# Fitting a nanobody to a DUF3870 protein

A lone tyrosine stands out at this site on the target, a DUF3870 domain-containing protein. It sits in a helix that runs into the C-terminal tail, with two polar loops nearby.

Target sequence: MYASNTIYIVGDAKAPQNNPITEKFKSYFVAFVLERDTGEIIDADCSATIALTSQFVKHLFLHKNINDSHLADEIKGRYFGSSQKALLVALKDAQKKYNQIAALSTSS

Starting nanobody: QLQLVESGGGLVQAGGSMRLSCAASGSIEYYFMGWHRQAPGKQRELVAAINTNYTLYDDSVKGRFTISRDNTKNTVYLQMNSLKVEDTAVYYCARSGFSPRKPKYWGQGTQVTVSS

Structure prediction before any mutation:
């Protein structure tokens, strides 16, 4: 159960393909549950085929900040799956979405 | 209780430059820090805001003002170039909760006066 001060953000990336049909049927995403005001990562998941991958990616991010400039370095240094570049793009997209929501919000 | 202390304001001729500083008594990392201004008879308005990954500017200052920060000193800066008389206002440093448009913490303000 997530506290009422959390938000859900999904960062998206498409599989690295130049074929429009492939783009329609494949995408990669990373999902975050964030404490809204601080950007603390409470939970995370990704589009993965096996649970080990999802758990590793969750623990790469858990308890860090969505705006931490070193998150990409953690991926580059510790995640050696074929989806590494997609995960990096999806993370960047999630960071952008969080900051855009904050910038446009009228909430304190 | 977080304290924000502005400095660097004063009198400057139109076309001139001025740099404002805001020292915070606590960490500014991951927060939006911002500058707002209030001209006489007007509401306080957002001028610029910054966090680790994002900057924004009011259209009236874009290209002339630059917000920056130093996390190790918990300090935020506003470099103001090509100043105009309409930039005359009290400038306030602020730290957000979530949105830079609705800050939780304010400094006491520093006067900037641009003379023609």
């Amino acid at each position: 159960m997530y506290a009422s001060n959390t938000i859900y953000i999904v960062g998206d990336a498409k599989a690295p393909q130049n074929n429009p049909i492939t783009e329609k049927f494949k995408s990669y995403f990373v999902a975050f549950v964030l404490e809204r005001d601080t950007g603390e990562i409470i939970d995370a998941d990704c589009s993965a085929t096996i649970a080990l991958t999802s758990q590793f990616v969750k623990h790469l991010f858990l308890h860090k900040n969505i705006n931490d400039s070193h998150l990409a370095d953690e991926i580059k240094g510790r995640y050696f799956g074929s989806s590494q570049k997609a995960l990096l793009v999806a993370l960047k997209d999630a960071q952008k979405k969080y900051n855009q929501i904050a910038a446009l919000s009228t909430s304190s | 209780q977080l304290q924000l202390v502005e400095s660097g304001g004063g009198l400057v001729q139109a076309g001139g430059s001025m740099r404002l500083s805001c020292a915070a008594s606590g960490s500014i990392e991951y927060y939006f820090m911002g500058w707002h201004r209030q001209a006489p008879g007007k509401q306080r308005e957002l001028v610029a805001a910054i966090n680790t990954n994002y900057t924004l500017y009011d259209d009236s200052v874009k290209g002339r003002f630059t917000i920056s920060r130093d996390n190790t000193k918990n300090t935020v800066y506003l470099q103001m170039n090509s100043l105009k008389v309409e930039d005359t206002a009290v400038y306030y440093c602020a730290r957000s909760g979530f949105s830079p448009r609705k800050p939780k913490y304010w400094g006491q303000g520093t006067q900037v006066t641009v003379s023609s």

The nanobody's binding loops, CDR1, CDR2 and CDR3, all reach the site. Both chains are numbered sequentially, without an antibody numbering scheme. Each round makes substitutions in the template, meaning the best binder so far, and is judged against it. All structures and outcomes here are computed predictions about the interface, not measurements.

Round 1. Problem: What does Phe32Val+Arg101Gln do to the starting design? Solution: Predicted affinity decreases sharply. In the template, CDR1's Phe32 rests on target Ala102, and CDR3's Arg101 hydrogen bonds to the backbone of target Ala103. Shorter side chains may fail to reach this end of the helix, but the variant cannot be placed reliably enough to tell.

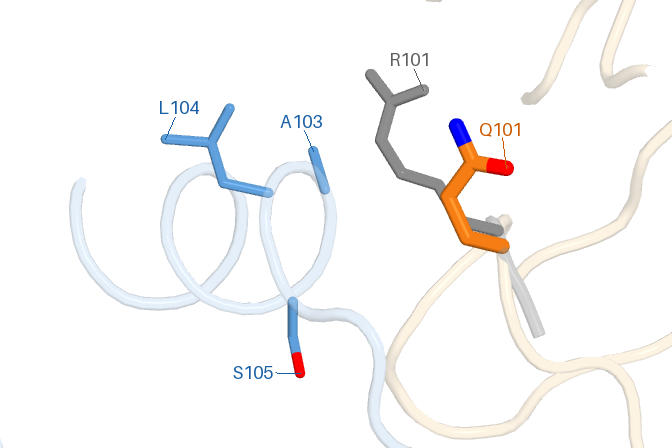
Arg101Gln overlaid on the template's pose near target Ala103, Leu104 and Ser105, with the old side chain gray, the new one orange and target residues blue. In every panel, a dashed line is a polar contact in that particular model; the discussion ignores those that don't recur across predictions.

Round 2. Problem: How does Gly97Lys+Arg101Ser fare in CDR3? Solution: It is computed to be highly unfavorable. Binder Gly97 only grazes target Asp37 and Ser108. Lysine could in principle pair with that aspartate, yet no dependable binding arrangement emerges. Crowding at position 97 or loss of the arginine's hydrogen bond could be responsible.

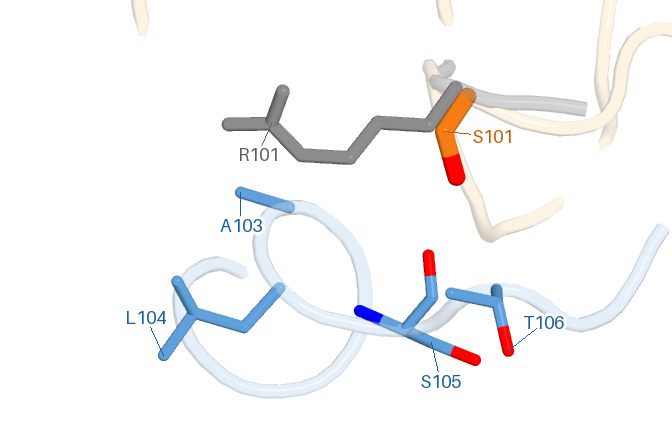
Arg101Ser overlaid on the template's pose beside target Ala103 through Thr106.

Round 3. Problem: What follows from Asn53Thr+Phe98Leu? Solution: The modelled interaction gets much weaker. CDR2's Asn53 hydrogen bonds to target Asn67, while CDR3's Phe98 nestles among target Arg36, Asp37, Tyr98, Ile101, Ala102 and Ser105. Leucine may fill this pocket less well, and threonine may miss the bond, though the variant's contacts are uncertain.

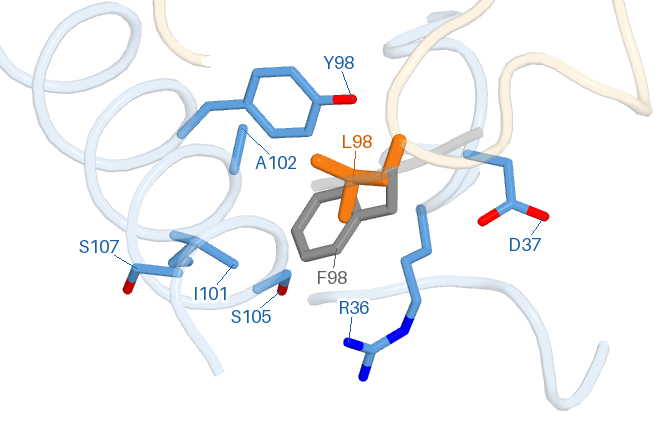
Phe98Leu among target Arg36, Asp37, Tyr98, Ile101 and Ala102.

Round 4. Problem: What is the effect of Phe98Tyr+Arg101Met? Solution: The pair is predicted to impair binding severely, leaving the binder's position unresolved. Tyrosine keeps the ring but adds a hydroxyl that the pocket beside target Tyr98 may not accommodate. Methionine's side chain cannot donate arginine's hydrogen bond to target Ala103, so either substitution could be costly.

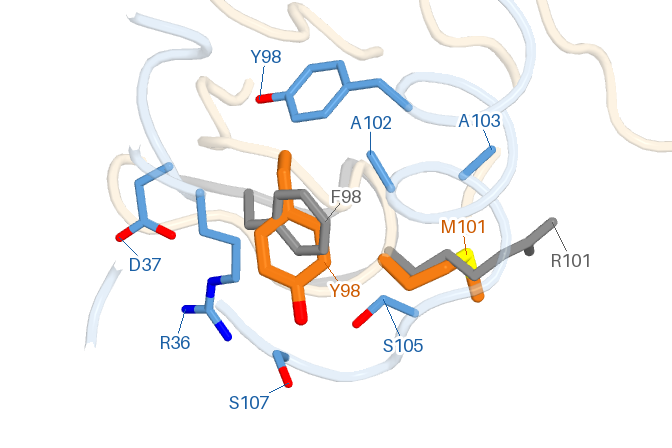
Phe98Tyr+Arg101Met overlaid on the template's pose near target Arg36, Asp37, Tyr98 and Ala103.

Round 5. Problem: How does Phe32Leu+Phe98Asp compare with the template? Solution: By the model, it is far less likely to bind. Both rings that lie against target Ala102 are removed, and no credible complex results. Burying a carboxylate near target Asp37 would plausibly be expensive, although the leucine may contribute too.

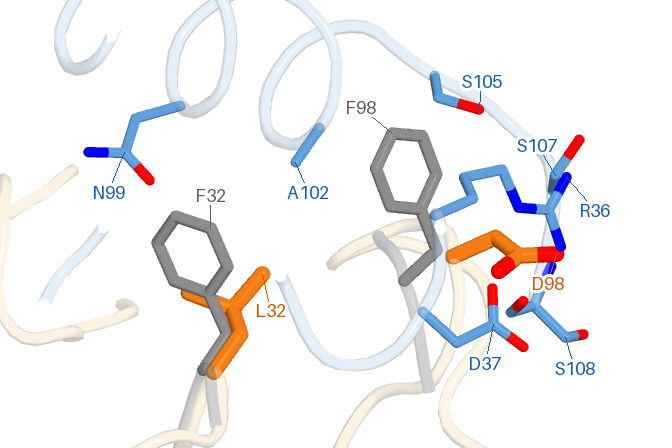
Phe32Leu+Phe98Asp overlaid on the template's pose near target Arg36, Asp37, Asn99 and Ala102.

Round 6. Problem: What happens with Tyr30Pro+Ser99Asn? Solution: Predicted affinity falls steeply, and the new contacts cannot be trusted. CDR1's Tyr30 lies against target Asn65, Asn67 and Asp68. CDR3's Ser99 hydrogen bonds to the backbone of target Ala102 and Ser105, where the helix ends. Asparagine may be too long for that geometry, but this round cannot separate it from the proline.

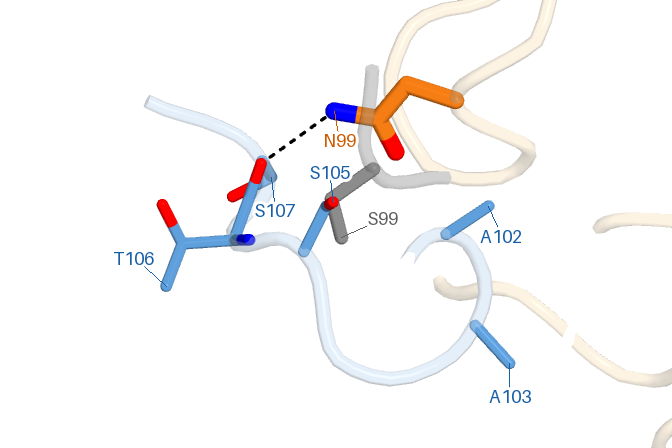
Ser99Asn beside target Ala102, Ala103 and Ser105.

Round 7. Problem: What about Tyr30Pro+Gly97Ser? Solution: This pair is predicted to improve binding and becomes the template. Pro30 still touches target Asn65 and Asn67, while Ser97 brushes target Asp37, Thr38 and Ser108. Binder Glu29 gains a hydrogen bond to target Ser69, binder Thr52 gains one to the target's Asn67 backbone, and binder Phe32 shifts from target Ala102 to Asn99. The loops seem to settle differently, though neither substitution can take sole credit. Since proline is tolerated here, Ser99Asn is the likelier liability in round 6.

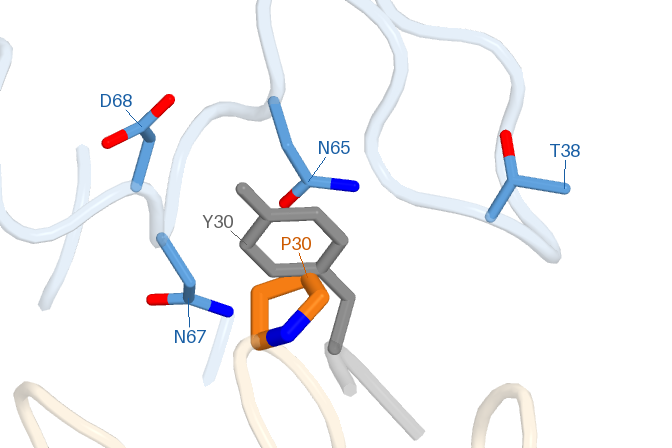
Tyr30Pro beside target Thr38, Asn65, Asn67 and Asp68.

Round 8. Problem: How does the template respond to Thr52Asn+Pro100Met? Solution: The modelled interaction gets weaker. Asn52 keeps threonine's contacts with target Asn67 and Ser69, and Met100 rests on target Ala103 as proline does. However, binder Ser99 loses its bond to target Ala102, and binder Lys102 leaves target Ser107. Proline's rigidity may help hold CDR3 in shape.

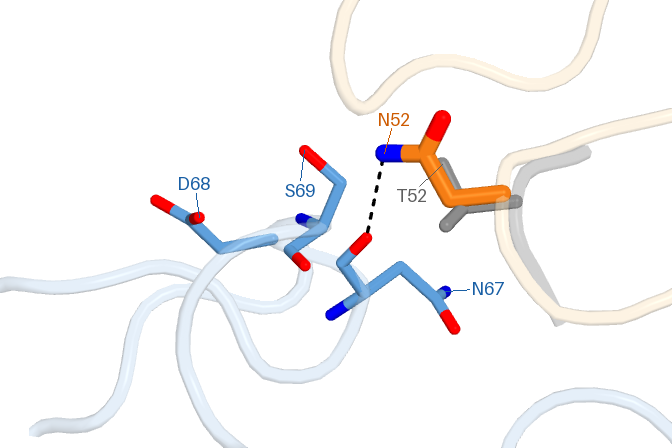
Thr52Asn beside target Asn67, Asp68 and Ser69.

Round 9. Problem: What comes of Thr52Leu+Ser99Gln? Solution: The combination is computed to be very unfavorable, with no well-defined placement on the target. Leucine lacks threonine's hydroxyl for bonding to the target's Asn67 backbone. Glutamine may overshoot the backbone groups of target Ala102 and Ser105 that serine reaches.

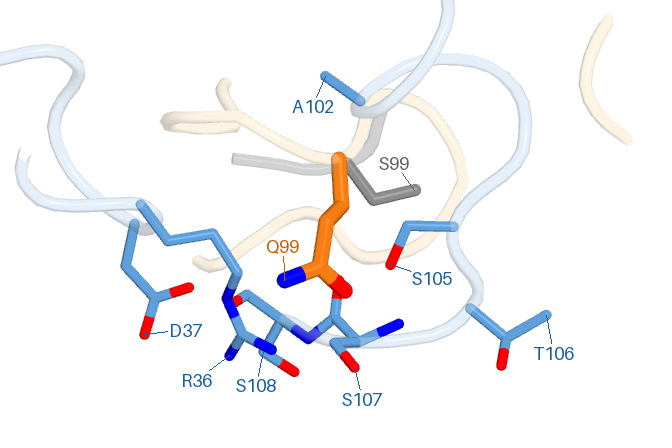
Ser99Gln overlaid on the template's pose near target Arg36, Asp37, Ala102 and Ser105.

Round 10. Problem: Where does Pro30Ile+Ser99Val lead? Solution: The variant is much less likely to bind, by the model, and its orientation is unclear. Valine is compact but has no hydroxyl to offer the end of the target helix. Isoleucine meanwhile replaces the rigid ring beside target Asn65 and Asn67, which could also matter.

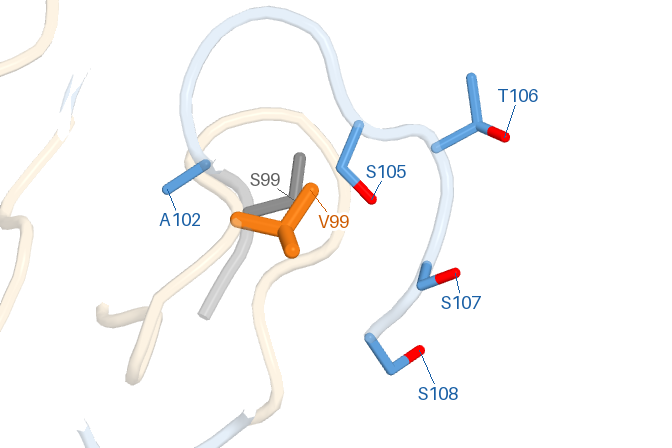
Ser99Val overlaid on the template's pose near target Ala102 and Ser105 through Ser108.

Round 11. Problem: What does Phe32Tyr do alone? Solution: It is predicted to impair binding greatly. The template's Phe32 leans on target Asn99, and one added hydroxyl is enough to leave the complex without a reliable structure. The ring tip may lack room or a polar partner, but the contacts do not reveal the cause.

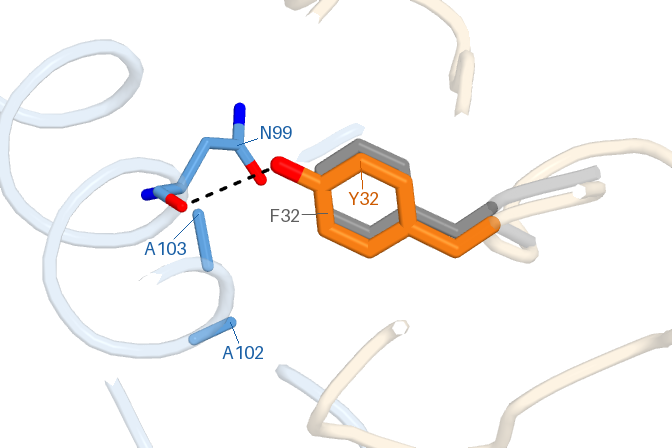
Phe32Tyr beside target Asn99, Ala102 and Ala103.

Round 12. Problem: How does CDR3 take Phe98His+Ser99Ile? Solution: Predicted affinity drops a long way, and no convincing fit is found. Histidine brings a smaller, more polar ring to the pocket lined by target Tyr98 and Ile101. Isoleucine trades serine's hydrogen-bonding hydroxyl for branched bulk. Both plausibly loosen the loop's hold.

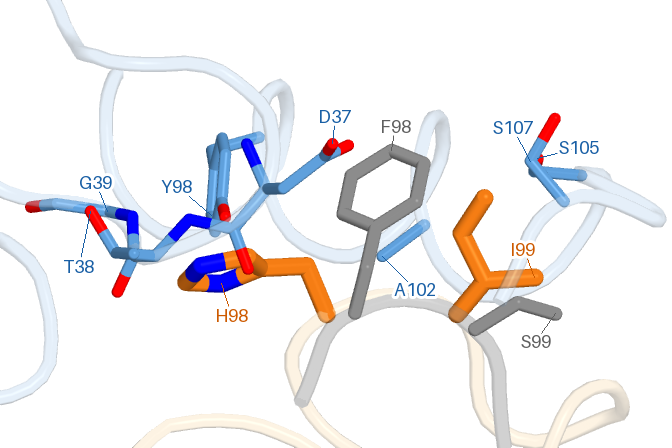
Phe98His+Ser99Ile overlaid on the template's pose near target Asp37, Tyr98, Ala102 and Ser105.

Round 13. Problem: What is the effect of Glu29Asp in CDR1? Solution: Predicted affinity increases, and Asp29 joins the template. Like glutamate, it hydrogen bonds to the side chain and backbone of target Ser69, but it also packs against that residue. The shorter side chain appears to fit more snugly, even though the like charge of target Asp68 remains close and binder Thr52 loses its bond to target Asn67.

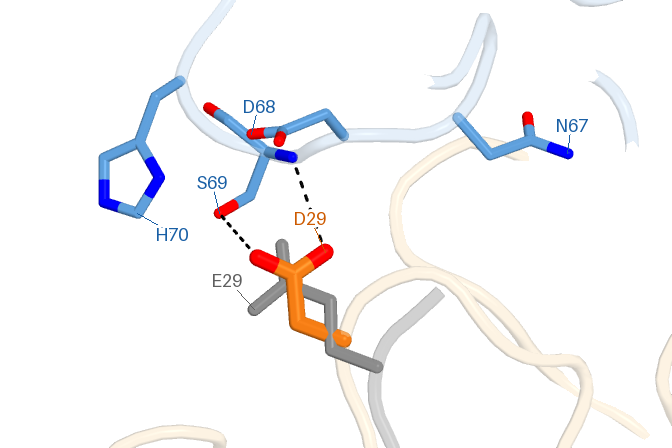
Glu29Asp beside target Asn67, Asp68, Ser69 and His70.

Round 14. Problem: How does Asp29Gly+Asn53Ser fare? Solution: It is computed to be unfavorable. Gly29 gives up the hold on target Ser69. Ser53 still bonds to target Asn67 but no longer reaches its backbone or target Gln95. Binder Pro30 and Phe32 lose their packing too, and new contacts from binder Tyr31 to target Thr38 and binder Leu56 to target Ala103 apparently cannot compensate.

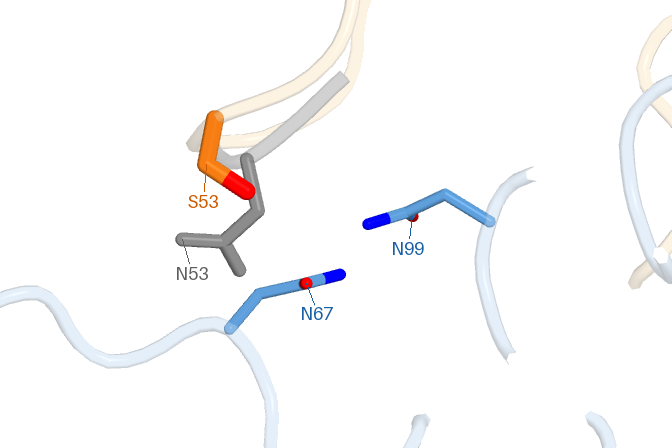
Asn53Ser near target Asn67 and Asn99, with the template overlaid on the variant's pose.

Round 15. Problem: What happens with Thr55Ile+Pro100Met? Solution: The modelled interaction weakens. CDR2's position 55 makes no lasting target contact with either side chain. Met100 stays on target Ala103 and adds a backbone-to-backbone bond with target Ala102, which binder Phe32 now touches as well. Yet the binder's Ser99 and Lys102 suffer the same losses as in round 8, which points to the shared Pro100Met.

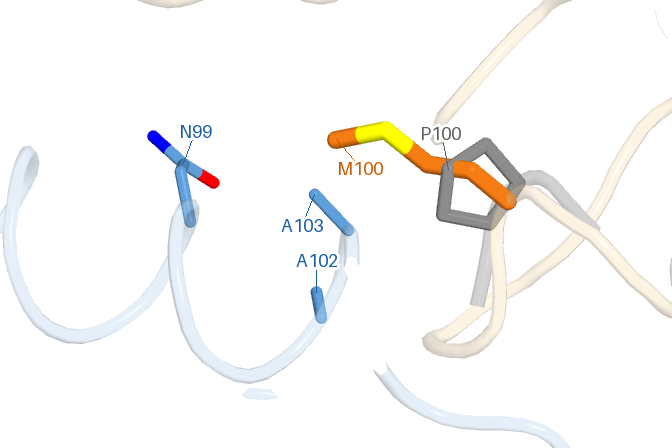
Pro100Met beside target Asn99, Ala102 and Ala103.

Round 16. Problem: What happens with Thr52Asn+Thr55Ile? Solution: The modelled interaction gets stronger, and both substitutions carry forward. Asn52 stays against target Ser69 and restores a bond to the target's Asn67 backbone, while binder Asn53 loses its own bond there. Ile55 remains off the interface, so the contacts do not fully explain the gain. Each substitution previously fared worse alongside Pro100Met, further implicating the methionine.

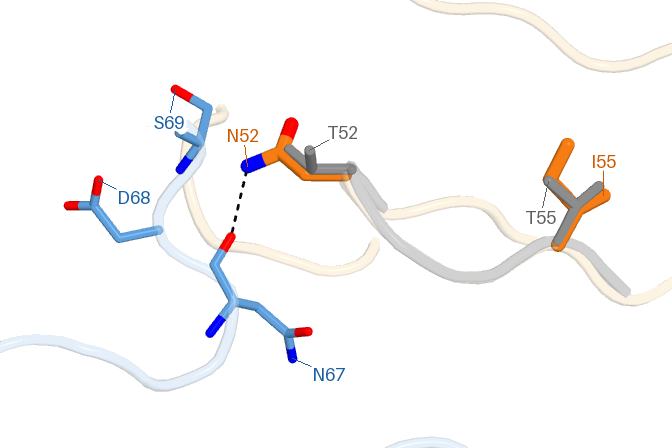
Thr52Asn+Thr55Ile with target Asn67, Asp68 and Ser69.

Round 17. Problem: What does Arg101Tyr do alone? Solution: By the model, it makes binding less likely. Arginine's bond to the target's Ala103 backbone gives way to glancing contact with target Ala103 and Ser105. Binder Ser99 also loses its bond to target Ala102, and binder Phe32 leaves target Asn99. Arginine probably suits the exposed carbonyls at a helix's end, where positive charge is generally welcome.

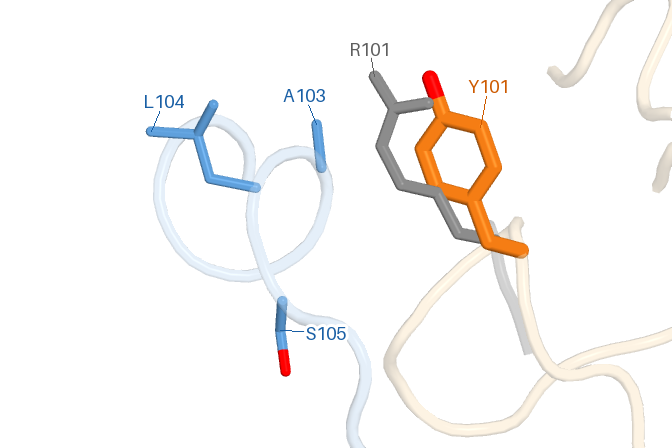
Arg101Tyr beside target Ala103, Leu104 and Ser105.

Round 18. Problem: How does Pro30Asn+Asn53Gly compare? Solution: Predicted affinity decreases dramatically. Asn30 keeps target Asn65 and bonds to the target's Asp68 backbone, but Gly53 abandons target Asn67 and Gln95. Binder Asn51 now bonds to target Asn99 through its own backbone, binder Asn52 leaves target Ser69, and binder Tyr54 leaves target Ala103. Added flexibility in both loops may compound these losses.

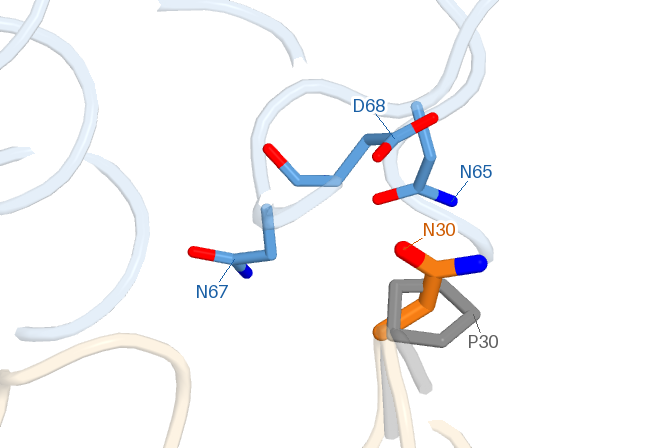
Pro30Asn beside target Asn65, Asn67 and Asp68.

Round 19. Problem: What follows from Lys102Arg in CDR3? Solution: Predicted affinity is essentially unchanged, so the template keeps lysine. Both side chains lie along target Thr106, Ser107 and Ser108, and arginine adds a bond to the target's Thr106 backbone. A hydrogen bond to a presumably mobile, exposed tail may be worth little.

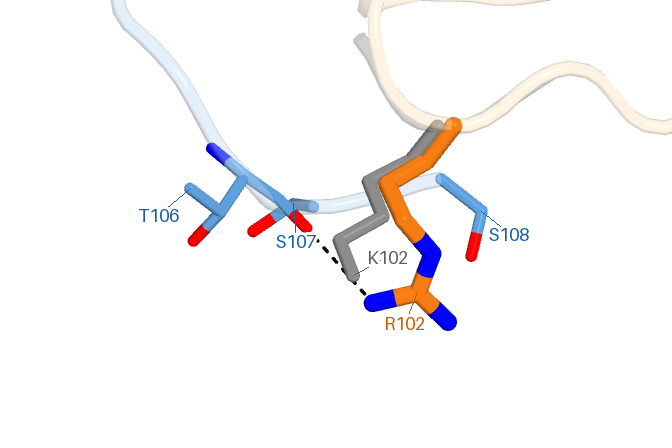
Lys102Arg beside target Thr106, Ser107 and Ser108.

The best design is the template from round 16, carrying Glu29Asp+Tyr30Pro+Thr52Asn+Thr55Ile+Gly97Ser. It is predicted to bind far better than the starting nanobody, and its interface is modelled with confidence.

Final sequence: QLQLVESGGGLVQAGGSMRLSCAASGSIDPYFMGWHRQAPGKQRELVAAINNNYILYDDSVKGRFTISRDNTKNTVYLQMNSLKVEDTAVYYCARSSFSPRKPKYWGQGTQVTVSS

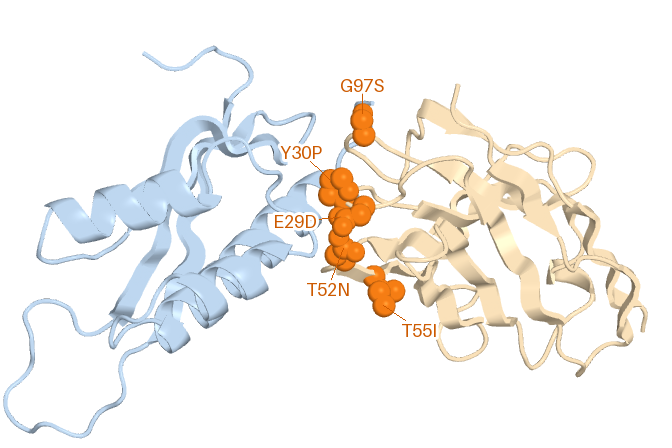
The final complex, with the target pale blue, the binder pale orange and side chains that differ from the start as orange spheres.

At the end of the target helix, the predictions favor keeping the binder's original CDR3 contacts: Phe98 in the pocket beside target Tyr98, a small hydroxyl at Ser99 for backbone hydrogen bonds, a rigid Pro100, and Arg101 reaching target Ala103. Of these, only Arg101 is tested alone, so the other preferences are inferred from pairs. Along the target's tail, binder position 102 accepts lysine or arginine.

Against the target loop from Asn65 to Ser69, the predictions favor compact, mostly polar binder residues: Asp29 for target Ser69, and Pro30, Asn52 and Asn53 around target Asn67. The binder's Phe32, Asn51 and Tyr54 meet the helix at target Asn99, while its Ser97 and Ile55 have no separately established benefit. The modelled outcomes argue against adding a hydroxyl to binder Phe32, replacing its Phe98, Pro100 or Arg101, enlarging its Ser99, or trimming away the hydrogen-bonding side chains at positions 29 and 53.